Scientist: A tryptophan sits on a helix of our target, N-acetylmuramoyl-L-alanine amidase, facing a 94-residue minibinder.

The target sequence is: MARFSGATWKPISVNHTKNGQESVRGVVIHIMDGTLAGTDSWFRNSKAQASSHFGTGKSGQLYQWVDTKDRAWAQANGNSDWLSVENEGRGGDSLTNAQLDRCADVLRWAHEVYDVPLKVASGPGDRGLGWHAMGGSSWGSHPSCPGSKIIAQLPEIVRRAGGKPSGGSSGGGGVARYKVTINGLEYGYGAEGSHVTAVGKALVSKGFGKHYQSGPGPNWSDADTKNYQDFQASLGYSGSDADGVPGESSLKKLLGKLPSASKPKPAPVSHEPFPGTAYFRKNPKSSLVTRMGKRLVAEGCSAYSSGPGPQWTEADRKSYRKWQLKLGYRGSDADGYPGKSSWDRLKVPKA

The starting binder is: QDYEKEFLKRIKDLKELIEIQKKSAKKEGDEEDLEELEELEKEAKDIEKEFKKASEKTKKKYKNVAKQMKSIQHTGYMSAIRKRLDMLQSVLDS

The two are predicted to dock like this:
């Protein structure tokens, strides 16, 4: 009761109500719309006036900021009878494989401690795994939290919570499913990218490809872990040092040098920055509105009769609403007025 | 005047929150977050400047959002900052 031993305890001294948790109906899934580190800073500042019990990082970190006997400030009228989990990500993201596991770990723990049913809740009066938008106006009207892709993942969180915990870095049997970060890139189960393909191709090239059925790819699977384990064994590693998850030394021996995350080049700002929500409510006339409208047409979101133009009109608002609905926004978050997350995903070109 | 002082305090607090989040983004090397936070900082400064020039009638419109500002619970810092700025900006909209 109170603290989950599977989480890193990172207590906050503000933004919660001691002894304020009246009951636990379930666990509410949120999206941070930001980073884990940024969210940690946010919850430590009394001017934020918000908090969560738990938070996940994309790599599978799990923080606990608030004891579960205490009320976090995450979902308004749902605060006193639901636990909260914030997930690193931006609007429109899905949870990573590691985040799904951490959410499942929290849900499983809540099931064991509070008898939370392992099911997706049907509403804020039900029990189980809920989401912030589920609570409507009673929970502060957050129709875009956590977004449709994450809502679609809730059954998978429930399924994992009903199963055994992921193997992780423990010395137990089975295939290791944790990730590491080496030189800014992730490796291990659920890692994605061209660097994962490069590892797999190098493994095959060196004769360590027997566990692939369709060859190496950009998604680290159990086949990658098993093949990497064979490579580690060939180098003389054993036990936990040959569990199939790369270390710097073995990775350098495999590839000749450590791949770097490119410094995130400041993404060349190839897209128009979001001009702020107030901009569009002023009925602007500009080439920015035309460029936005052309992108909406390209995304199949047109409500224009004669095509997009430079004057913000009802046609623009209706077209943008179609884009918002396509991204999974609902209610007041799909009112046709641009927000930062939907704007950035539209990729409006600069003039 | 109480509502003018409260508006200016809200915008000052937001600028401080933005600065703290910028330090976090710099420490993590998160250039995308840093860029967005710099944009929000500019918006906050512009709102403050425009509010200071606004008519007394316009400044009194802050009363229309003051209660809602006190009740916002946003756990996502980018969304929270943006929502608060939008509410303060709405005071300046005619």

Colleague: That is the target's W42. Every structure and binding effect we discuss is a computed prediction rather than a measurement. Each step edits the baseline, the best design so far.

Scientist: In the model, do Q21N and S24Y tighten or loosen the complex?

Colleague: They loosen it greatly, so the baseline stays. On the binder's first helix, Q21 lies against target W42 and hydrogen-bonds to the backbone of target G38 and W42. The shorter asparagine hardly reaches them, while the new tyrosine rests on target S41. Lost reach or added bulk could be responsible.

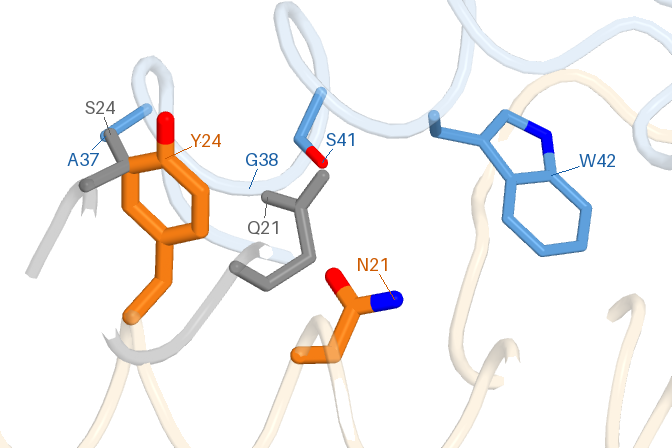
Q21N and S24Y near target A37, G38, S41 and W42, with old side chains gray, new ones orange and target residues blue. In every panel, a dashed line is a polar contact in that particular model; only those that persist from model to model count as bonds in the text.

Scientist: E43Q with Y77F: keep or toss?

Colleague: Toss; predicted binding worsens. Binder position 43 makes no lasting contact either way. Y77, on the binder's fourth helix, loses its hydroxyl, its hydrogen bonds to target T35 and its contact with target T39. That is the likelier cause, though neither edit is isolated.

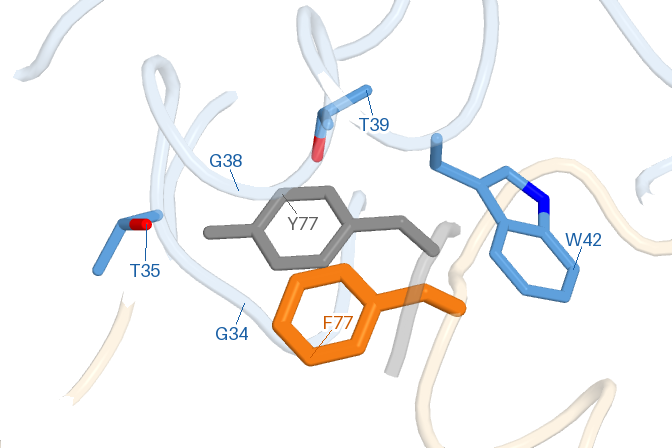
Y77F near target G34, T35, G38, T39 and W42.

Scientist: True or false: with I81W, the design binds less well than the baseline.

Colleague: True, far less well in the prediction, so it is dropped. Both side chains touch target W42 from the fourth helix, but the binder shifts and its Q21 and R84 stop packing against that ring. A second tryptophan probably crowds the spot.

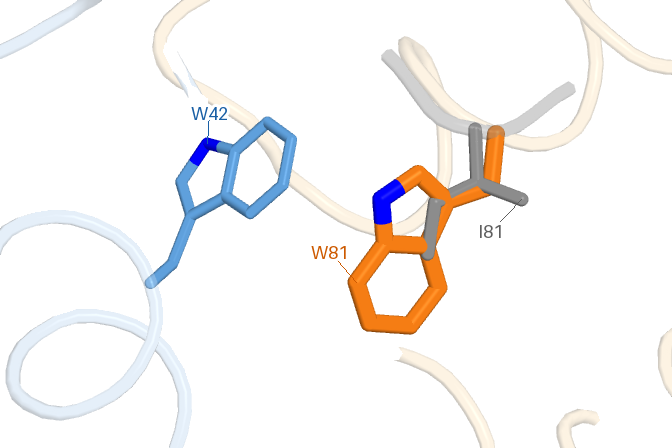
I81W beside target W42.

Scientist: Do E16R and L17W tighten or loosen the modelled complex?

Colleague: They loosen it severely, and neither is kept. On the first helix, binder E16 forms a salt bridge with target K47, and binder L17 nestles against target W42, N45 and K47. The variant cannot be placed reliably, so charge repulsion and crowding are only plausible guesses.

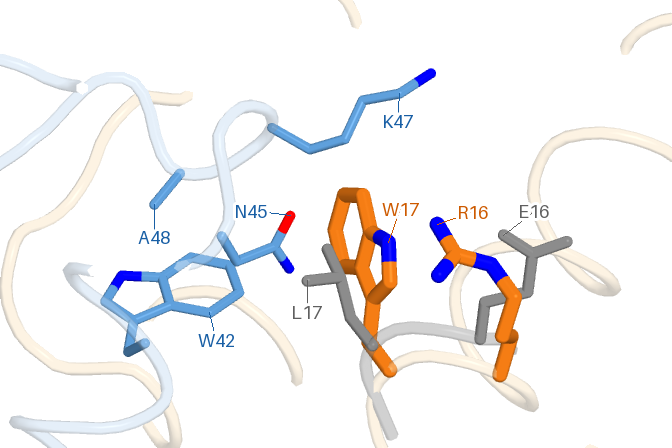
E16R and L17W near target W42, N45, K47 and A48.

Scientist: D33Y: keep or toss, binding-wise?

Colleague: Keep; predicted binding improves, making this the baseline. The second-helix aspartate trades its salt bridge with target R90 for a ring lying against target G34, T35 and R90. Glycine leaves backbone exposed, which may suit a flat aromatic.

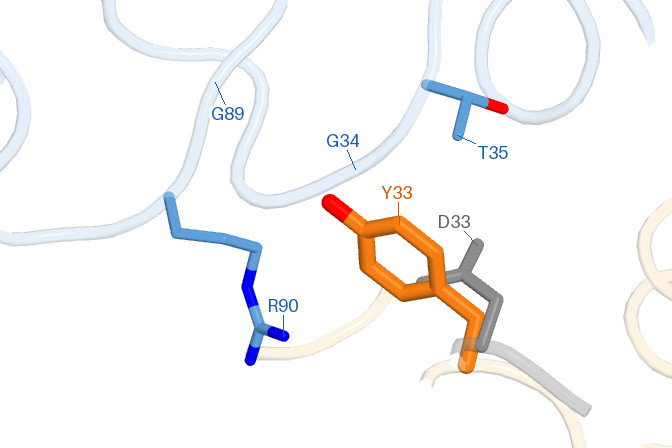
D33Y near target G34, T35, G89 and R90.

Scientist: True or false: Q21I with H74N weakens binding.

Colleague: False; computed binding is about the same, and the baseline stands. Isoleucine gives up the hydrogen bond to target G38 but packs against G38 and W42, perhaps compensating. In the binder's loop, asparagine loses a hydrogen bond to target H142, yet still touches it and keeps its own backbone bond to target W42.

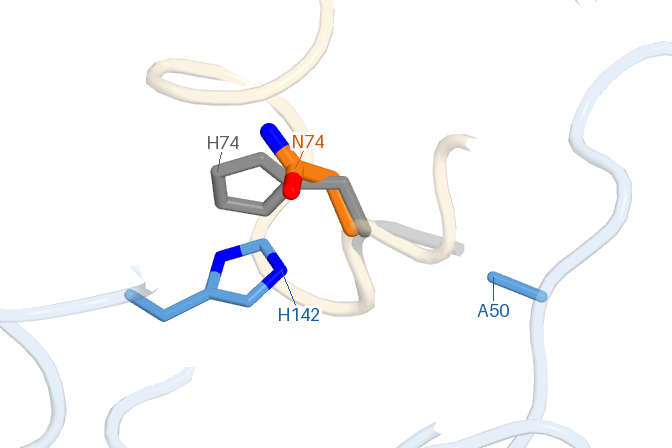
H74N near target A50 and H142.

Scientist: Does Q21E tighten or loosen the complex?

Colleague: It loosens the modelled complex sharply and is discarded. Glutamate leaves target G38 to hydrogen-bond with target T35, and the shifted binder loses packing at target G34, A37 and K47. A negative charge probably sits poorly near the backbone carbonyl that glutamine can donate to.

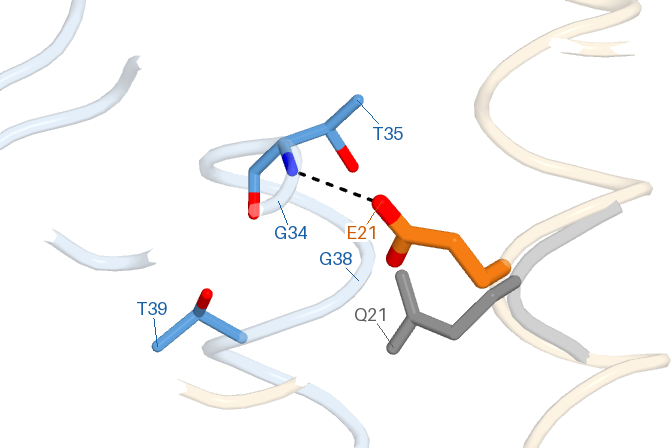
Q21E near target G34, T35, G38 and T39, with the old binder laid onto the new pose.

Scientist: R10V with I20V: keep or toss?

Colleague: Either; predicted binding hardly moves, so the baseline stays. On the binder's first helix, position 10 has no stable contact, and position 20 only grazes target S41 and N45 with either side chain.

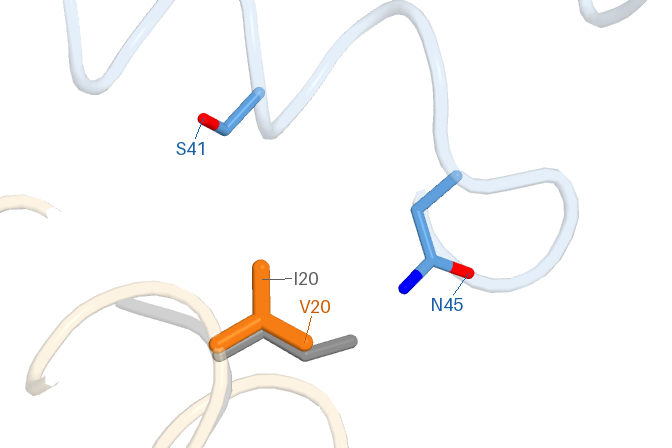
I20V near target S41 and N45.

Scientist: True or false: with S24V and A80G, the design binds less well.

Colleague: False; it is predicted to bind better, and both edits join the baseline. Serine only skims the target helix, whereas valine settles against target A37, a plausible hydrophobic match. Glycine, on the fourth helix, gives up most of alanine's contact with target W42. Binder K70 and Q73 also gain hydrogen bonds, while contacts with target D33 go. Neither edit can take sole credit.

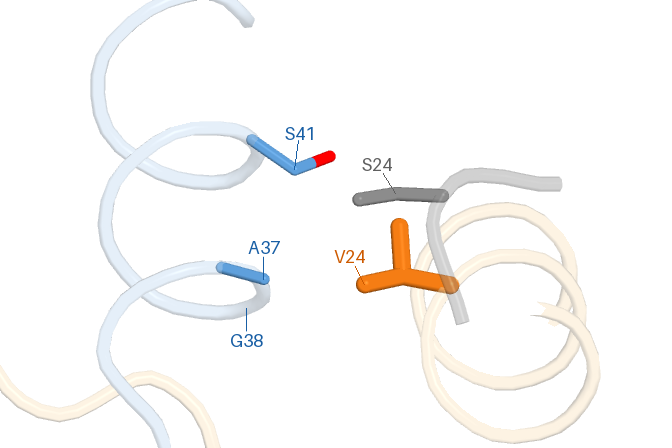
S24V near target A37, G38 and S41.

Scientist: Do D13N and E28G tighten or loosen the complex?

Colleague: Neither; modelled binding is essentially unchanged, and the baseline holds. On the first helix, asparagine touches target K47 as aspartate does. Glycine loses glutamate's contact with target A37, which apparently matters little.

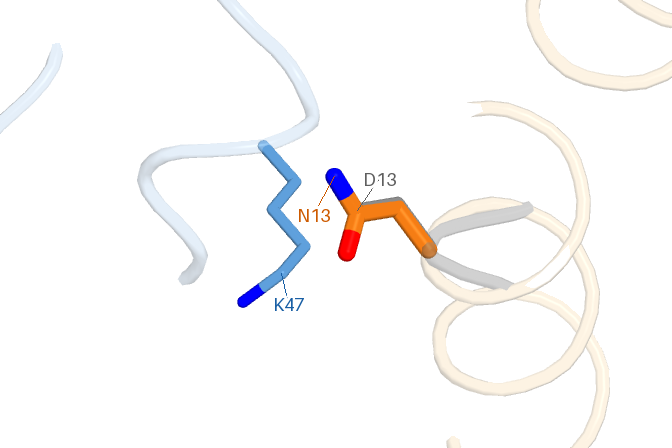
D13N beside target K47, with the old binder laid onto the new pose.

Scientist: Q21H with Q73L: keep or toss?

Colleague: Either; expected binding is similar, so we stay with the baseline. Histidine loses the hydrogen bond to target G38 but packs against G38, S41 and W42. In the binder's loop, leucine gives up hydrogen bonds to target A74, A76 and N79 for broader packing and a backbone bond to target H142. These trades may cancel.

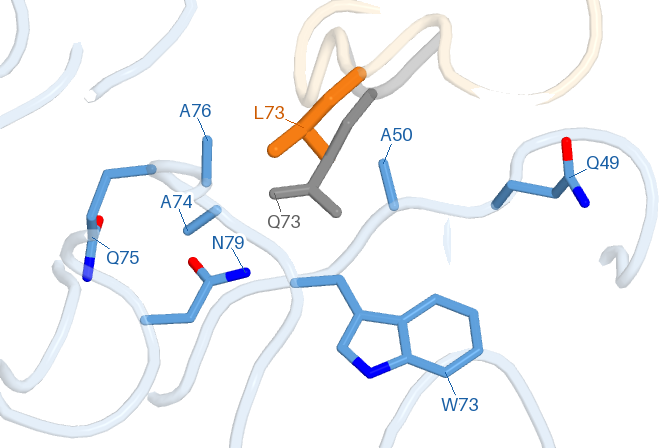
Q73L near target A50, W73, A74, Q75, A76 and N79, with the old binder laid onto the new pose.

Scientist: True or false: T75L with R82V weakens binding.

Colleague: True in the prediction, so both are dropped. Binder position 82 has no lasting contact either way. T75, in the binder's loop, sits among target F43, A74 and E86 and hydrogen-bonds to E86. Leucine touches more residues but cannot make that bond, and covering a carboxylate with a greasy side chain is probably costly.

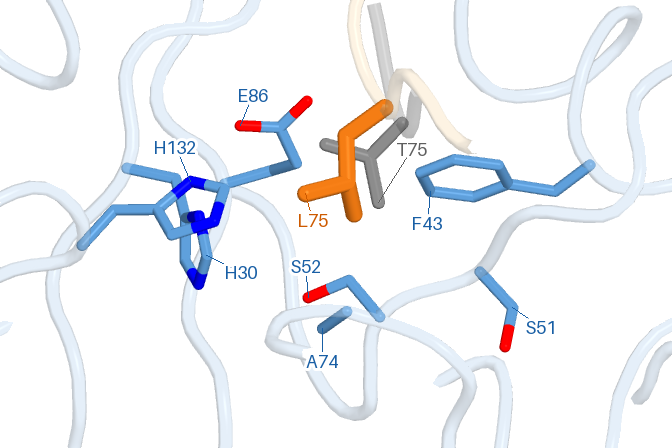
T75L near target H30, F43, S51, A74 and E86.

Scientist: In the model, do Y77F and R84E tighten or loosen the complex?

Colleague: They loosen it greatly, so the baseline remains. Binder R84, on the fourth helix, lies against target W42 and hydrogen-bonds to the backbone of target K47 and A48. Glutamate cannot donate those bonds and loses contact. Phenylalanine again forfeits the bonds to target T35, and the binder shifts. The drop exceeds that of the earlier Y77F step, suggesting R84E adds harm, although the baselines differ.

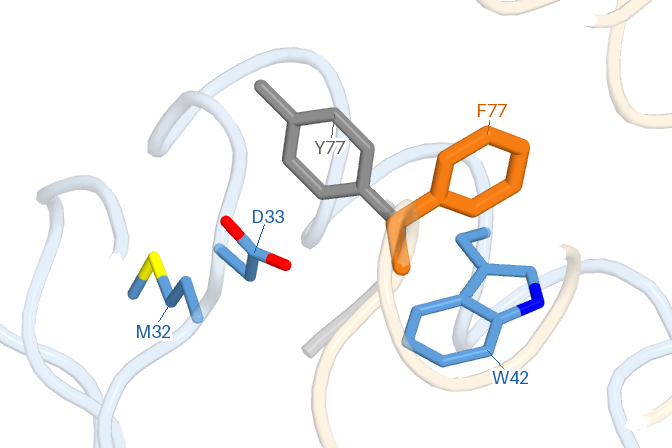
Y77F near target M32, D33 and W42, with the old binder laid onto the new pose.

Scientist: D2H with Q21L: keep or toss?

Colleague: Either; computed binding is about level, and neither is carried forward. Binder position 2 stays out of the interface. Leucine, like isoleucine, exchanges the hydrogen bond to target G38 for added packing against target W42.

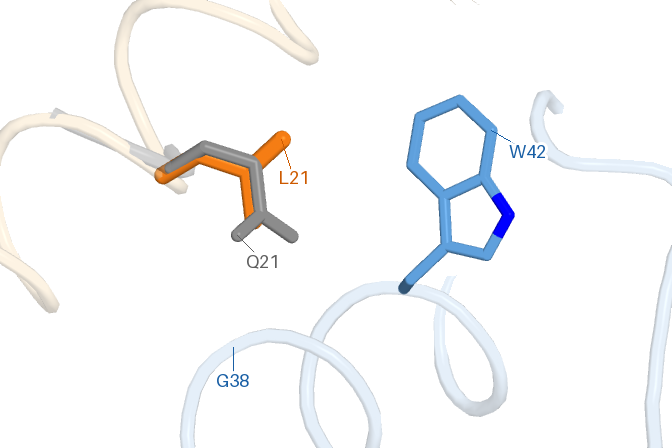
Q21L near target G38 and W42, with the old binder laid onto the new pose.

Scientist: True or false: with D30N, the design binds less well.

Colleague: False; it is predicted to bind about as well, leaving the baseline in place. This binder loop position only brushes target T35, charged or not. Nearby, binder E28 moves from target A37 to T35.

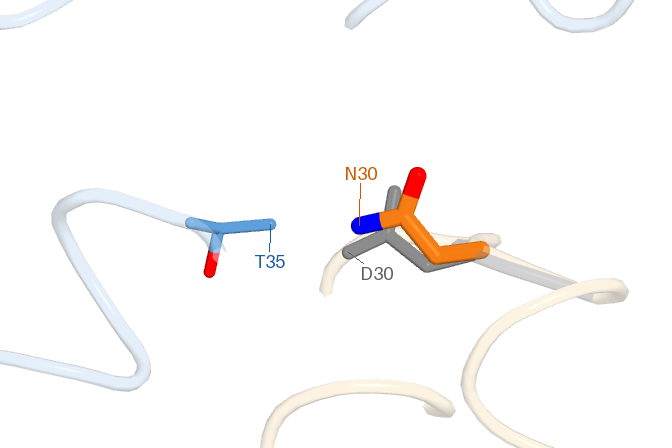
D30N beside target T35, with the old binder laid onto the new pose.

Scientist: Do D30N and Y33D together tighten or loosen the complex?

Colleague: Neither; modelled binding is much the same, so the baseline stays. Binder N30 remains peripheral. Aspartate replaces the ring's packing with a salt bridge to target R90, while binder E36 loses its own. The tyrosine's earlier advantage thus seems to depend on context, and the contacts don't clearly say why.

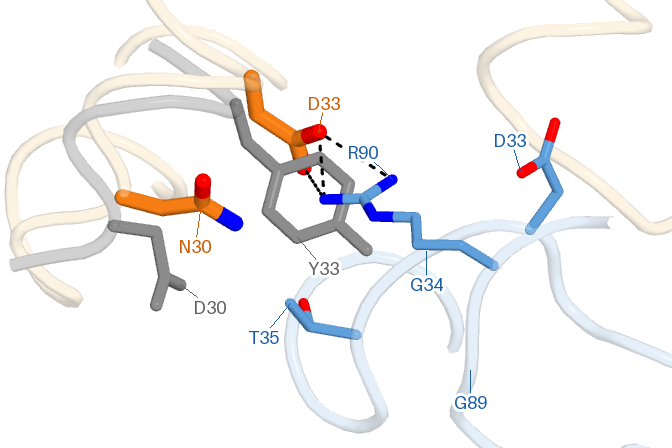
Y33D and D30N near target G34, T35, G89 and R90.

Scientist: Which design is best overall?

Colleague: The one carrying S24V, D33Y and A80G, predicted to bind far better than the start: QDYEKEFLKRIKDLKELIEIQKKVAKKEGDEEYLEELEELEKEAKDIEKEFKKASEKTKKKYKNVAKQMKSIQHTGYMSGIRKRLDMLQSVLDS

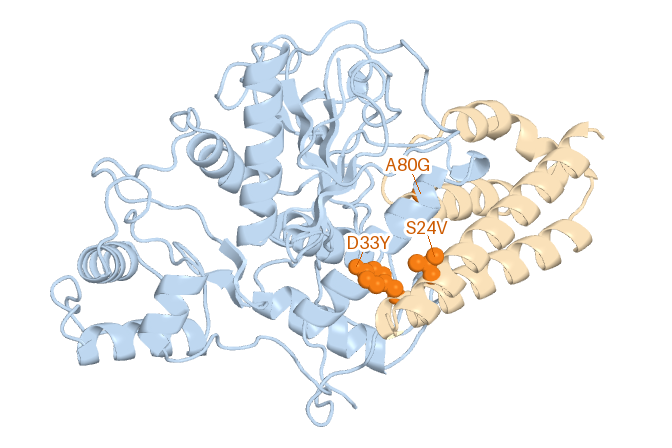
The final complex, with the target pale blue, the binder pale orange and side chains that differ from the start as orange spheres.

Scientist: So what does this target want from a binder?

Colleague: The predictions favor surrounding target W42 with binder L17, Y77, I81 and R84: moderate aliphatic side chains at 17 and 81, a hydroxyl-bearing ring at 77 for target T35, and a long hydrogen-bond donor at 84. They also favor a small hydroxyl at binder 75 for target E86, and probably an acid at 16 for target K47. Binder 21 accepts glutamine, isoleucine, leucine or histidine. Valine at 24 with glycine at 80 helps, as can tyrosine at 33.

They disfavor tryptophan at binder 81 and glutamate at 21 most clearly. Paired edits, which leave individual roles less certain, also argue against bulk at binder 17 or 24, arginine at 16, asparagine at 21, leucine at 75, phenylalanine at 77 and an acid at 84.